The target is an L-arabinokinase-like protein from flowering plants (Mesangiospermae), possibly a single domain of it: MVGIEQKGDGVRKHRPLVFAYYVTGHGFGHATRVVEVVRHLINAGHIVHAVTGAPDFVFTSEIQSPRLFIRKYSETAVVPRDSILTTEVEWLKSIKADLVVSDVVPVACRAAADAGIRSVCVTNFR

The starting binder is a nanobody of 126 residues, numbered sequentially along the chain: QVQLQESGGGLVQAGGSLRLSCAASGSSLSDYIVGWYRQAPGKEREFVAGITLNDYTLYADSVKGRFTISRDNAKNTVYLQMNSLKPEDTAVYYCAVITRALSLESIRKASSYNYWGQGTQVTVSS

This is the structural model for those sequences.
């Protein structure tokens, strides 16, 4: 008996890819555009850690999947900048991230480089 | 709806080992985050171990180095290997799953879990 649940054509692909998707916390409209991209990644079978200052409900009201994780990101004056970078590098390694996506979050690309992980900068070209 | 059945509990001498199994029916465990919890008489249910879809694992401090959580997707089963058992490990052990988006830290919270098994008794004699 063969399960047809989420295996596609009966040949199971390798493990899902793990994305760390960094999103600025400024303005809910920007975050909601990111939600559409994240939904697509989740539907393709990937795991996404959305790293954001936006409220959790921006994502959790739209996506009901155990493949989505929300991580709060805060850049504050009480935490040294190098400490923030070190924290993000260690975290990226701990989740075994395959790709870092930076939606206008500068520390994300630097942390990806330091962790040896590929990154993509999503910019506004409109 | 997923249904969960724990097995493998029993009576064991201190220093001994047991392997608990959490078998699922009605859905594939490969699509869920799975956690083990335990409850001793008169105490609150406490987190023991968790495993994500990409095999990221978490442990309670009290069991680190002694317990190992693992997944066998072909058998639709999650295991908890318990070594170096102590009388303090005596409890009913439950497996449970998360079906929705959350933070990694929420894996340690019982309120995050959607479906629970019936439990299996582990008794460690001195």
């Amino acid at each position: 008996m063969v399960g047809i649940e989420q295996k596609g054509d009966g040949v199971r692909k390798h493990r899902p890819l793990v994305f760390a998707y960094y999103v600025t916390g400024h303005g809910f409209g920007h975050a909601t555009r990111v939600v559409e991209v994240v939904r697509h990644l989740i539907n393709a079978g990937h795991i996404v850690h959305a790293v954001t200052g936006a409220p959790d409900f921006v994502f959790t009201s739209e996506i009901q999947s155990p493949r989505l994780f929300i991580r709060k990101y805060s850049e504050t004056a009480v935490v040294p900048r190098d400490s923030i970078l070190t924290t993000e590098v260690e975290w990226l390694k701990s989740i075994k991230a395959d790709l870092v996506v930076s939606d206008v979050v500068p520390v994300a690309c630097r942390a990806a480089a330091d962790a040896g992980i590929r990154s993509v900068c999503v910019t506004n070209f409109r | 709806q997923v249904q969960l059945q724990e097995s493998g509990g029993g009576l064991v001498q201190a220093g001994g080992s047991l392997r608990l199994s959490c078998a699922a029916s009605g859905s594939s465990l490969s699509d869920y985050i799975v956690g083990w919890y335990r409850q001793a008489p008169g105490k609150e249910r406490e987190f023991v171990a968790g495993i994500t879809l990409n095999d990221y694992t978490l442990y309670a401090d009290s069991v680190k180095g002694r317990f190992t959580i693992s997944r066998d997707n072909a058998k639709n089963t999650v295991y908890l290997q318990m070594n170096s058992l102590k009388p303090e490990d005596t409890a009913v052990y439950y497996c449970a799953v998360i079906t929705r988006a959350l933070s990694l830290e929420s894996i340690r919270k019982a309120s995050s879990y959607n479906y629970w098994g019936q439990g299996t008794q582990v008794t460690v004699s001195s």

The site comprises the target's strand residues L68 to R71, the loop from I63 to R67 that precedes them, and V18, I47 and H49, also in strands. Helices contribute D56, T60, W91, S94 and I95. All structures and binding outcomes here come from computation, and none has been measured. The starting nanobody, which is the first working design, cannot be placed on the target with confidence.

Round 1 makes the substitution L53→Y in the binder's CDR2, where the leucine has no assignable contacts. The variant looks like a worse predicted binder than the working design. Its placement is also uncertain, so no contact explains the loss.

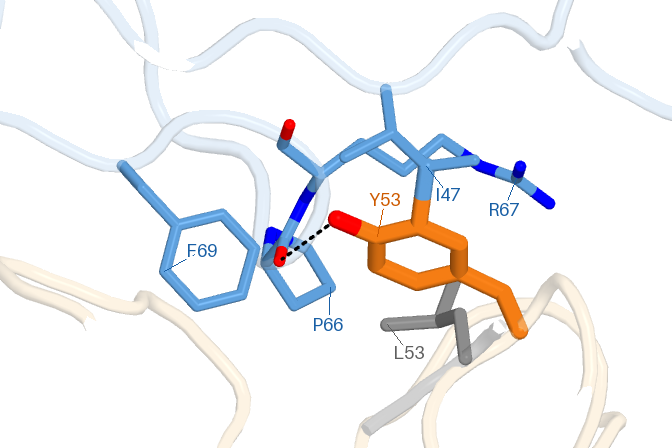
L53→Y with target I47, P66, R67 and F69; in the close-ups the old side chain is gray, the new one orange and the target's residues blue. Throughout, dashed lines are the polar contacts of just the one model drawn; the discussion ignores those that don't recur across predictions.

Round 2 tries S103→W in CDR3, at a serine whose partners are likewise unknown. The predicted result is poorer binding. Tryptophan needs far more room than serine, but no dependable model shows whether that is the cause.

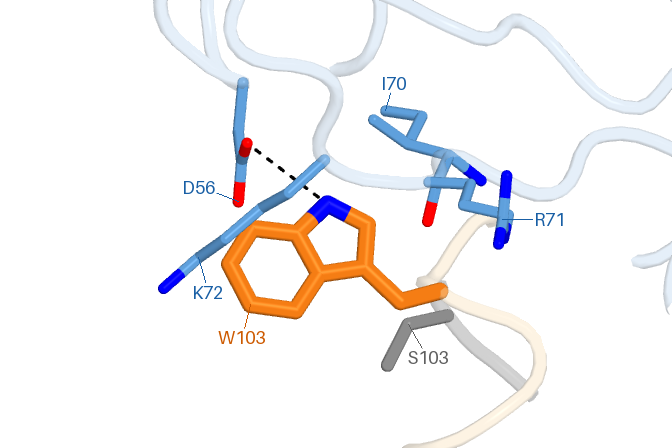
S103→W with target D56, I70, R71 and K72.

Round 3 puts A101→V into the same unplaced loop. Against the working design, predicted binding is weaker. Valine adds two methyl groups close to the backbone, and the complex remains undefined.

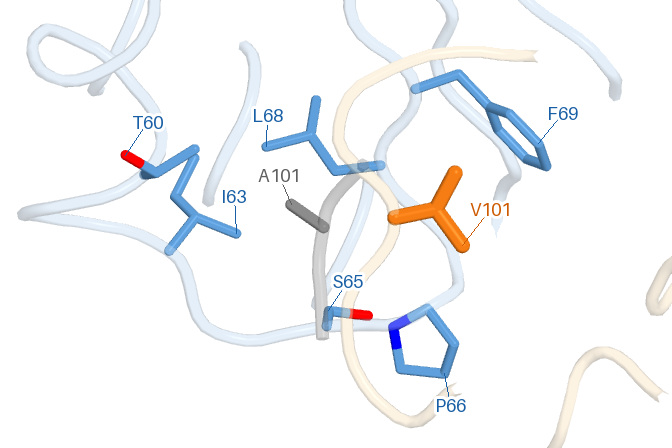
A101→V with target T60, I63, S65, P66, L68 and F69.

Round 4 moves to CDR1 with Y32→N, exchanging an aromatic ring of unknown contacts for a small amide. The computed verdict is detrimental. With neither version reliably positioned, the reason stays open.

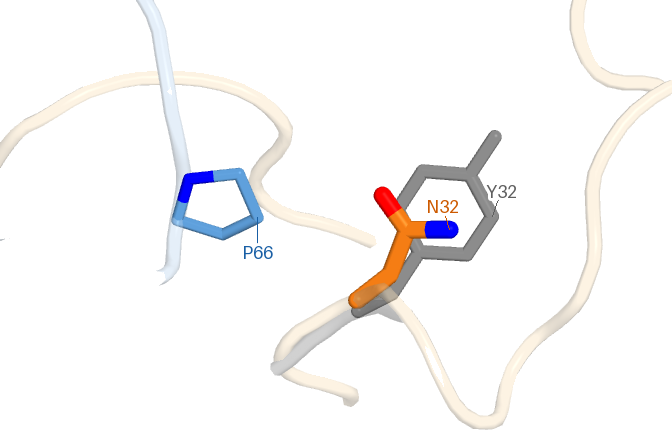
Y32→N with target P66.

Round 5 introduces two charges, T52→R/A101→E, at binder positions with no established partners. Computationally, this variant binds less favorably than the working design. No clear binding arrangement emerges, and the loss cannot be assigned to either substitution.

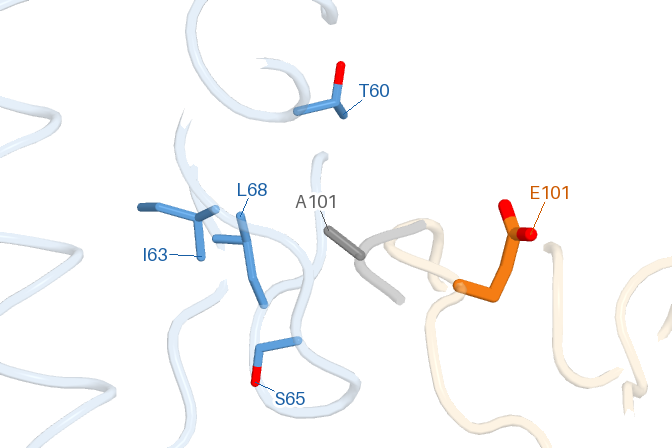
A101→E with target T60, I63, S65 and L68.

Round 6 changes two CDR3 neighbors, A101→L/L102→I, again without known contacts. The binder is predicted to hold the target less well than the working design does. Its position is still unresolved, and the two effects cannot be separated.

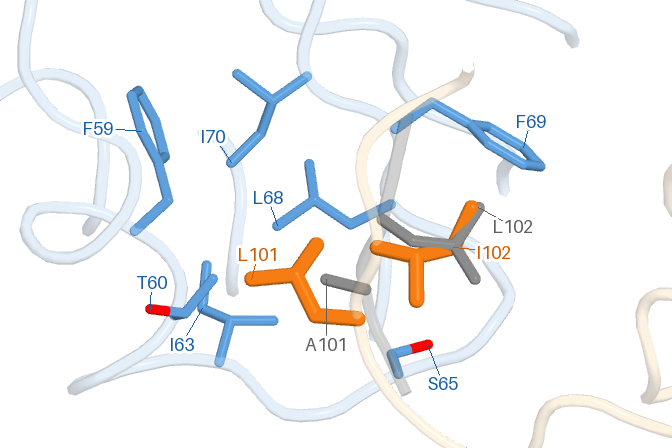
A101→L/L102→I with target F59, T60, I63, S65, L68, F69 and I70.

Round 7 adds a hydroxyl to the same unplaced alanine, A101→S. The variant looks like a better predicted binder and becomes the working design. A defined complex now appears, in which S101 hydrogen bonds to the backbone of target I63, makes a backbone-to-backbone bond with S65 and rests against L68. Serine probably suits this spot because it satisfies an exposed polar group of the target loop while adding little volume.

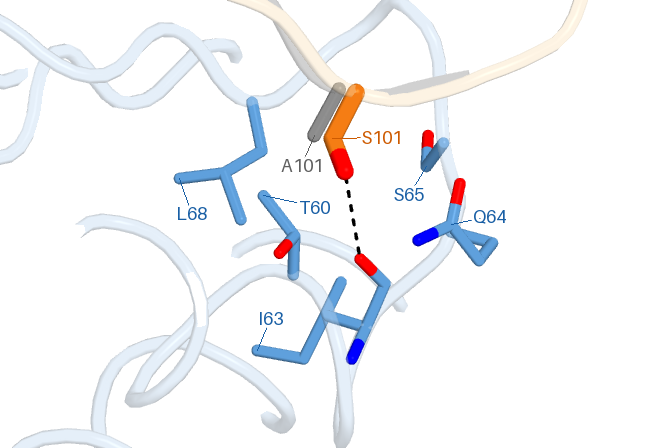
A101→S with target T60, I63, Q64, S65 and L68.

Round 8 shortens a CDR2 side chain with L53→V, where the leucine lies against target P66 and R67. The prediction is improved binding, and the valine is kept. It retains R67 and meets I47 in place of P66, which suggests that a compact aliphatic group fits more snugly here.

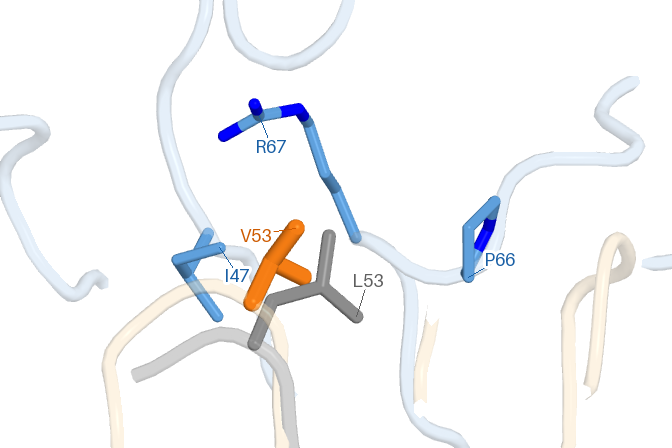
L53→V with target I47, P66 and R67.

Round 9 combines R100→S/L102→T. The arginine only grazes target Q64, S65 and P66, while the leucine packs against F69 and forms backbone hydrogen bonds with L68 and I70. Relative to the working design, predicted binding is stronger, and both substitutions carry forward. S100 settles against Q64, and T102 preserves the leucine's contacts. Shedding a long, poorly engaged arginine may help, as may threonine's preference for an extended backbone, but neither is tested alone.

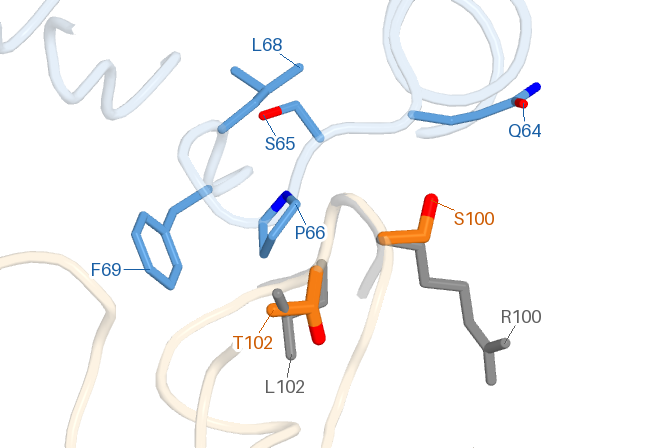
R100→S/L102→T with target Q64, S65, P66, L68 and F69.

Round 10 tests V53→Q, replacing the valine that leans on target R67. The computed effect is strongly detrimental. Glutamine hydrogen bonds to the backbone of P66 and binder N54 reaches target V18, but the packing on R67 goes, as does that of binder S100 on Q64. The new bond apparently cannot repay the loss of a close nonpolar fit.

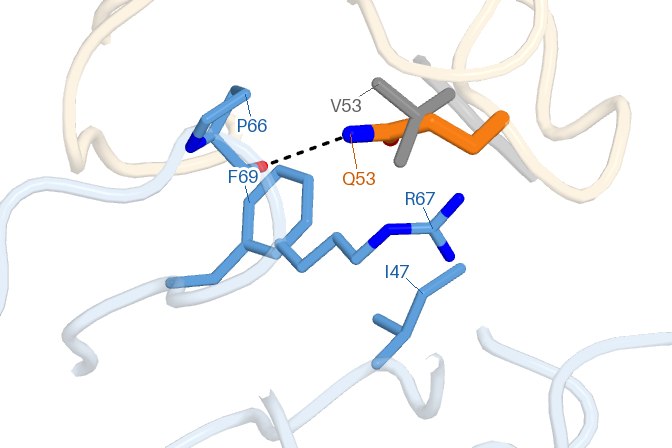
V53→Q with target I47, P66, R67 and F69.

Round 11 makes T102→F, at the threonine that touches target F69 and pairs with the backbone of L68 and I70. In the model, this variant binds far less favorably than the working design. It can no longer be placed with confidence. Leucine and threonine both allow the backbone pairing, so the rigid ring may simply be too large.

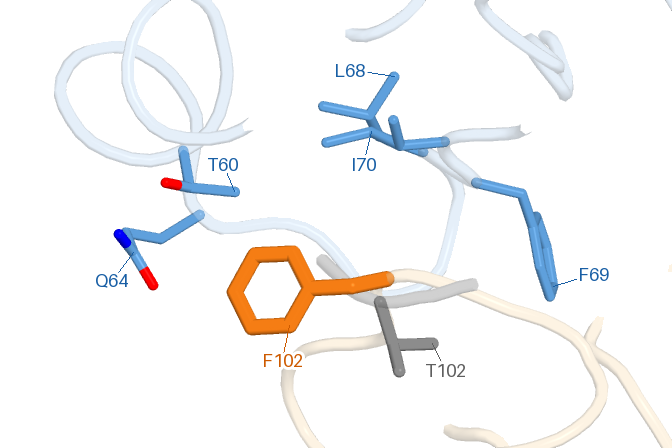
T102→F with target T60, Q64, L68, F69 and I70.

Round 12 tries S103→Y, where the serine just brushes target F69 and I70. The binder is expected to stick less well than the working design. Tyrosine hydrogen bonds to target D56 and packs against D56 and I70, but binder L104 loses its contact with H49. Together with the earlier tryptophan, this suggests that a large ring here costs more than it gains.

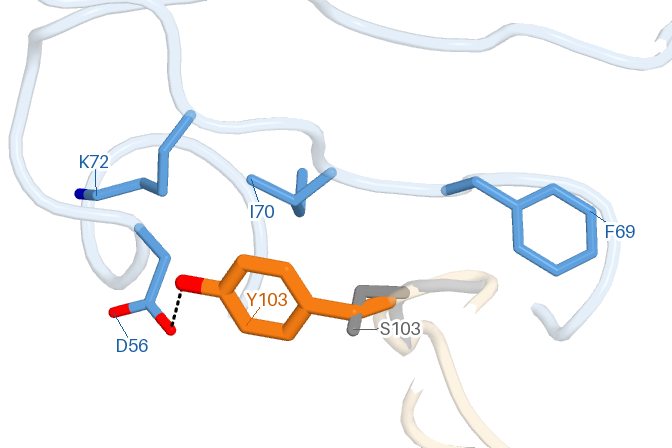
S103→Y with target D56, F69, I70 and K72.

Round 13 returns to CDR2 with T52→F, at a threonine resting on target F69. The variant looks like a much worse predicted binder than the working design. The complex loses definition, plausibly because the space beside F69 cannot take a second ring.

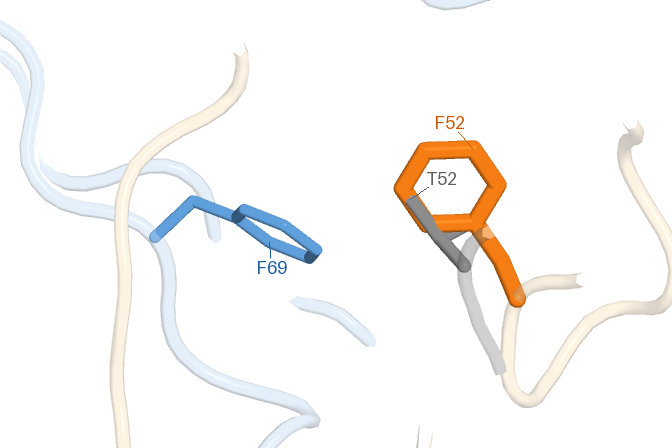
T52→F with target F69.

Round 14 swaps isomers, I107→L, at a CDR3 residue in faint contact with target F69. Predicted binding is essentially unaffected, and the isoleucine stays. Leucine touches F69 just as lightly, so the branching seems to matter little.

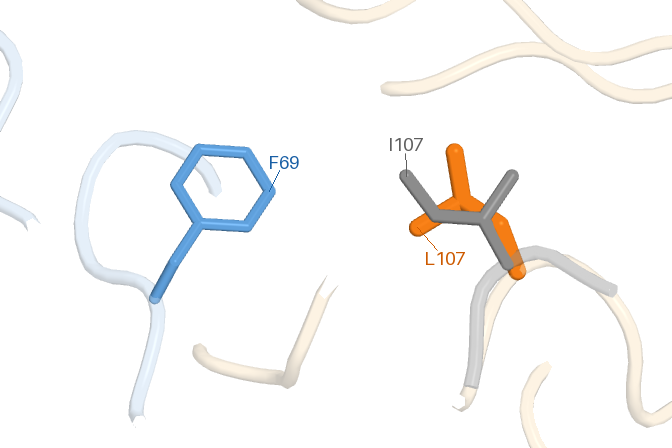
I107→L with target F69.

Round 15 makes S101→L, replacing the serine that hydrogen bonds to target I63 and S65 and touches L68. Against the working design, predicted binding is far weaker. Leucine keeps the backbone bond with S65 and packs against F59, T60, L68 and I70, but forfeits the bond to I63. Its broader contact evidently does not replace that polar anchor, and its bulk may be unwelcome too, since valine fares worse than alanine here.

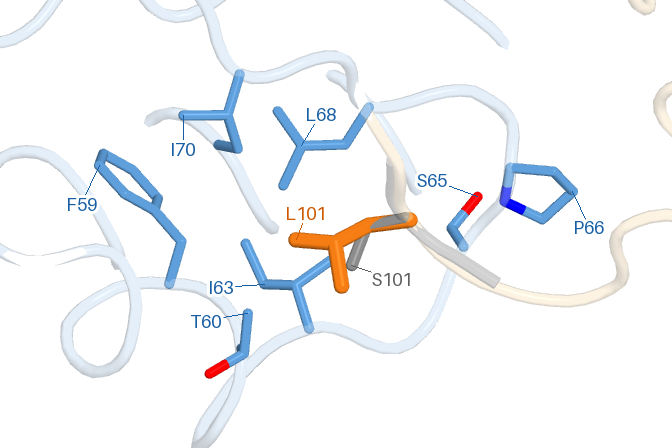
S101→L with target F59, T60, I63, S65, P66, L68 and I70.

Round 16 introduces a charge with L104→E, where the leucine packs against target H49 and F69. The computed verdict is beneficial, and the glutamate is kept. E104 still touches F69 and adds a backbone hydrogen bond with I70. Elsewhere, binder V53 packs against I47, and N54 touches V18 and hydrogen bonds to H49, while binder I33 leaves F69 and T102 loses its bond with L68. No salt bridge appears, so the gain may come from this repositioning more than from the charge.

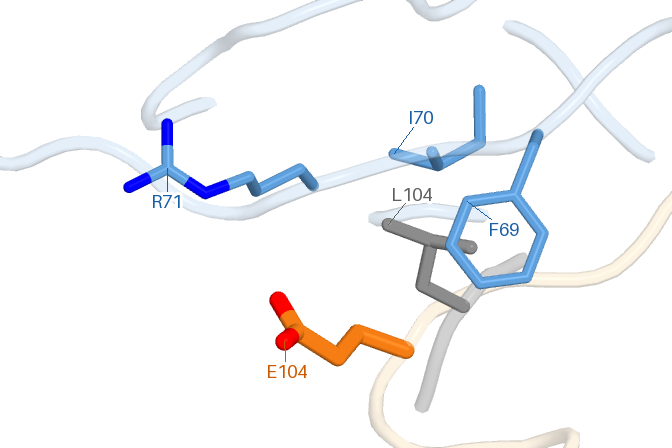
L104→E with target F69, I70 and R71, the old binder laid onto the new pose.

The best design carries L53→V/R100→S/A101→S/L102→T/L104→E, has a confidently modeled interface and is predicted to bind far better than the start: QVQLQESGGGLVQAGGSLRLSCAASGSSLSDYIVGWYRQAPGKEREFVAGITVNDYTLYADSVKGRFTISRDNAKNTVYLQMNSLKPEDTAVYYCAVITSSTSEESIRKASSYNYWGQGTQVTVSS

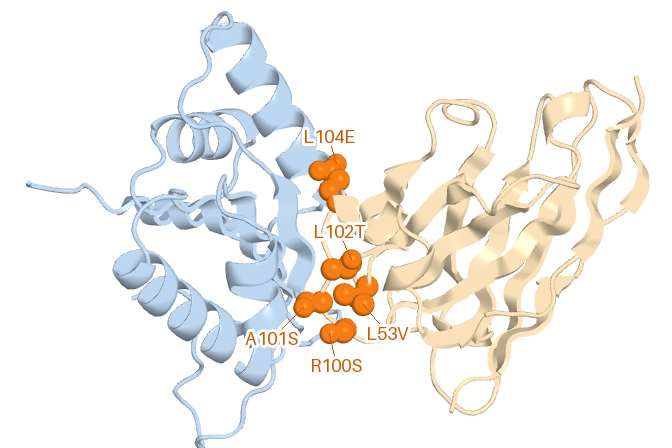
The whole final complex, with the target pale blue, the binder pale orange and the side chains that differ from the start as orange spheres.

On this target, the predictions favor a CDR3 that engages the backbone through modest side chains. Serine at binder position 101 anchors the loop at target I63 and S65, and T102 and E104 pair with the backbone of I70. On either side of the anchor and its neighbor, S100 rests on target Q64 and S103 hydrogen bonds to D56. Glutamate is preferred to leucine at 104, while 107 accepts isoleucine or leucine.

Target F69 is the hub of the packing, surrounded by binder T52, Y56, L58, T102, E104 and I107. CDR2 does best with a compact nonpolar residue at 53, against target I47 and P66. Binder N54 bonds to H49 and the backbone of I95, and Y56 also covers H49, W91, S94 and I95, though neither is varied here. Binder E105 lies near the like charge of target D56, a possible liability that remains untested.

The predictions disfavor aromatic rings at binder positions 52, 53, 102 and 103, larger nonpolar residues at 101, and glutamine at 53. An added hydrogen bond or a wider contact is not enough when it comes at the expense of the fit already in place.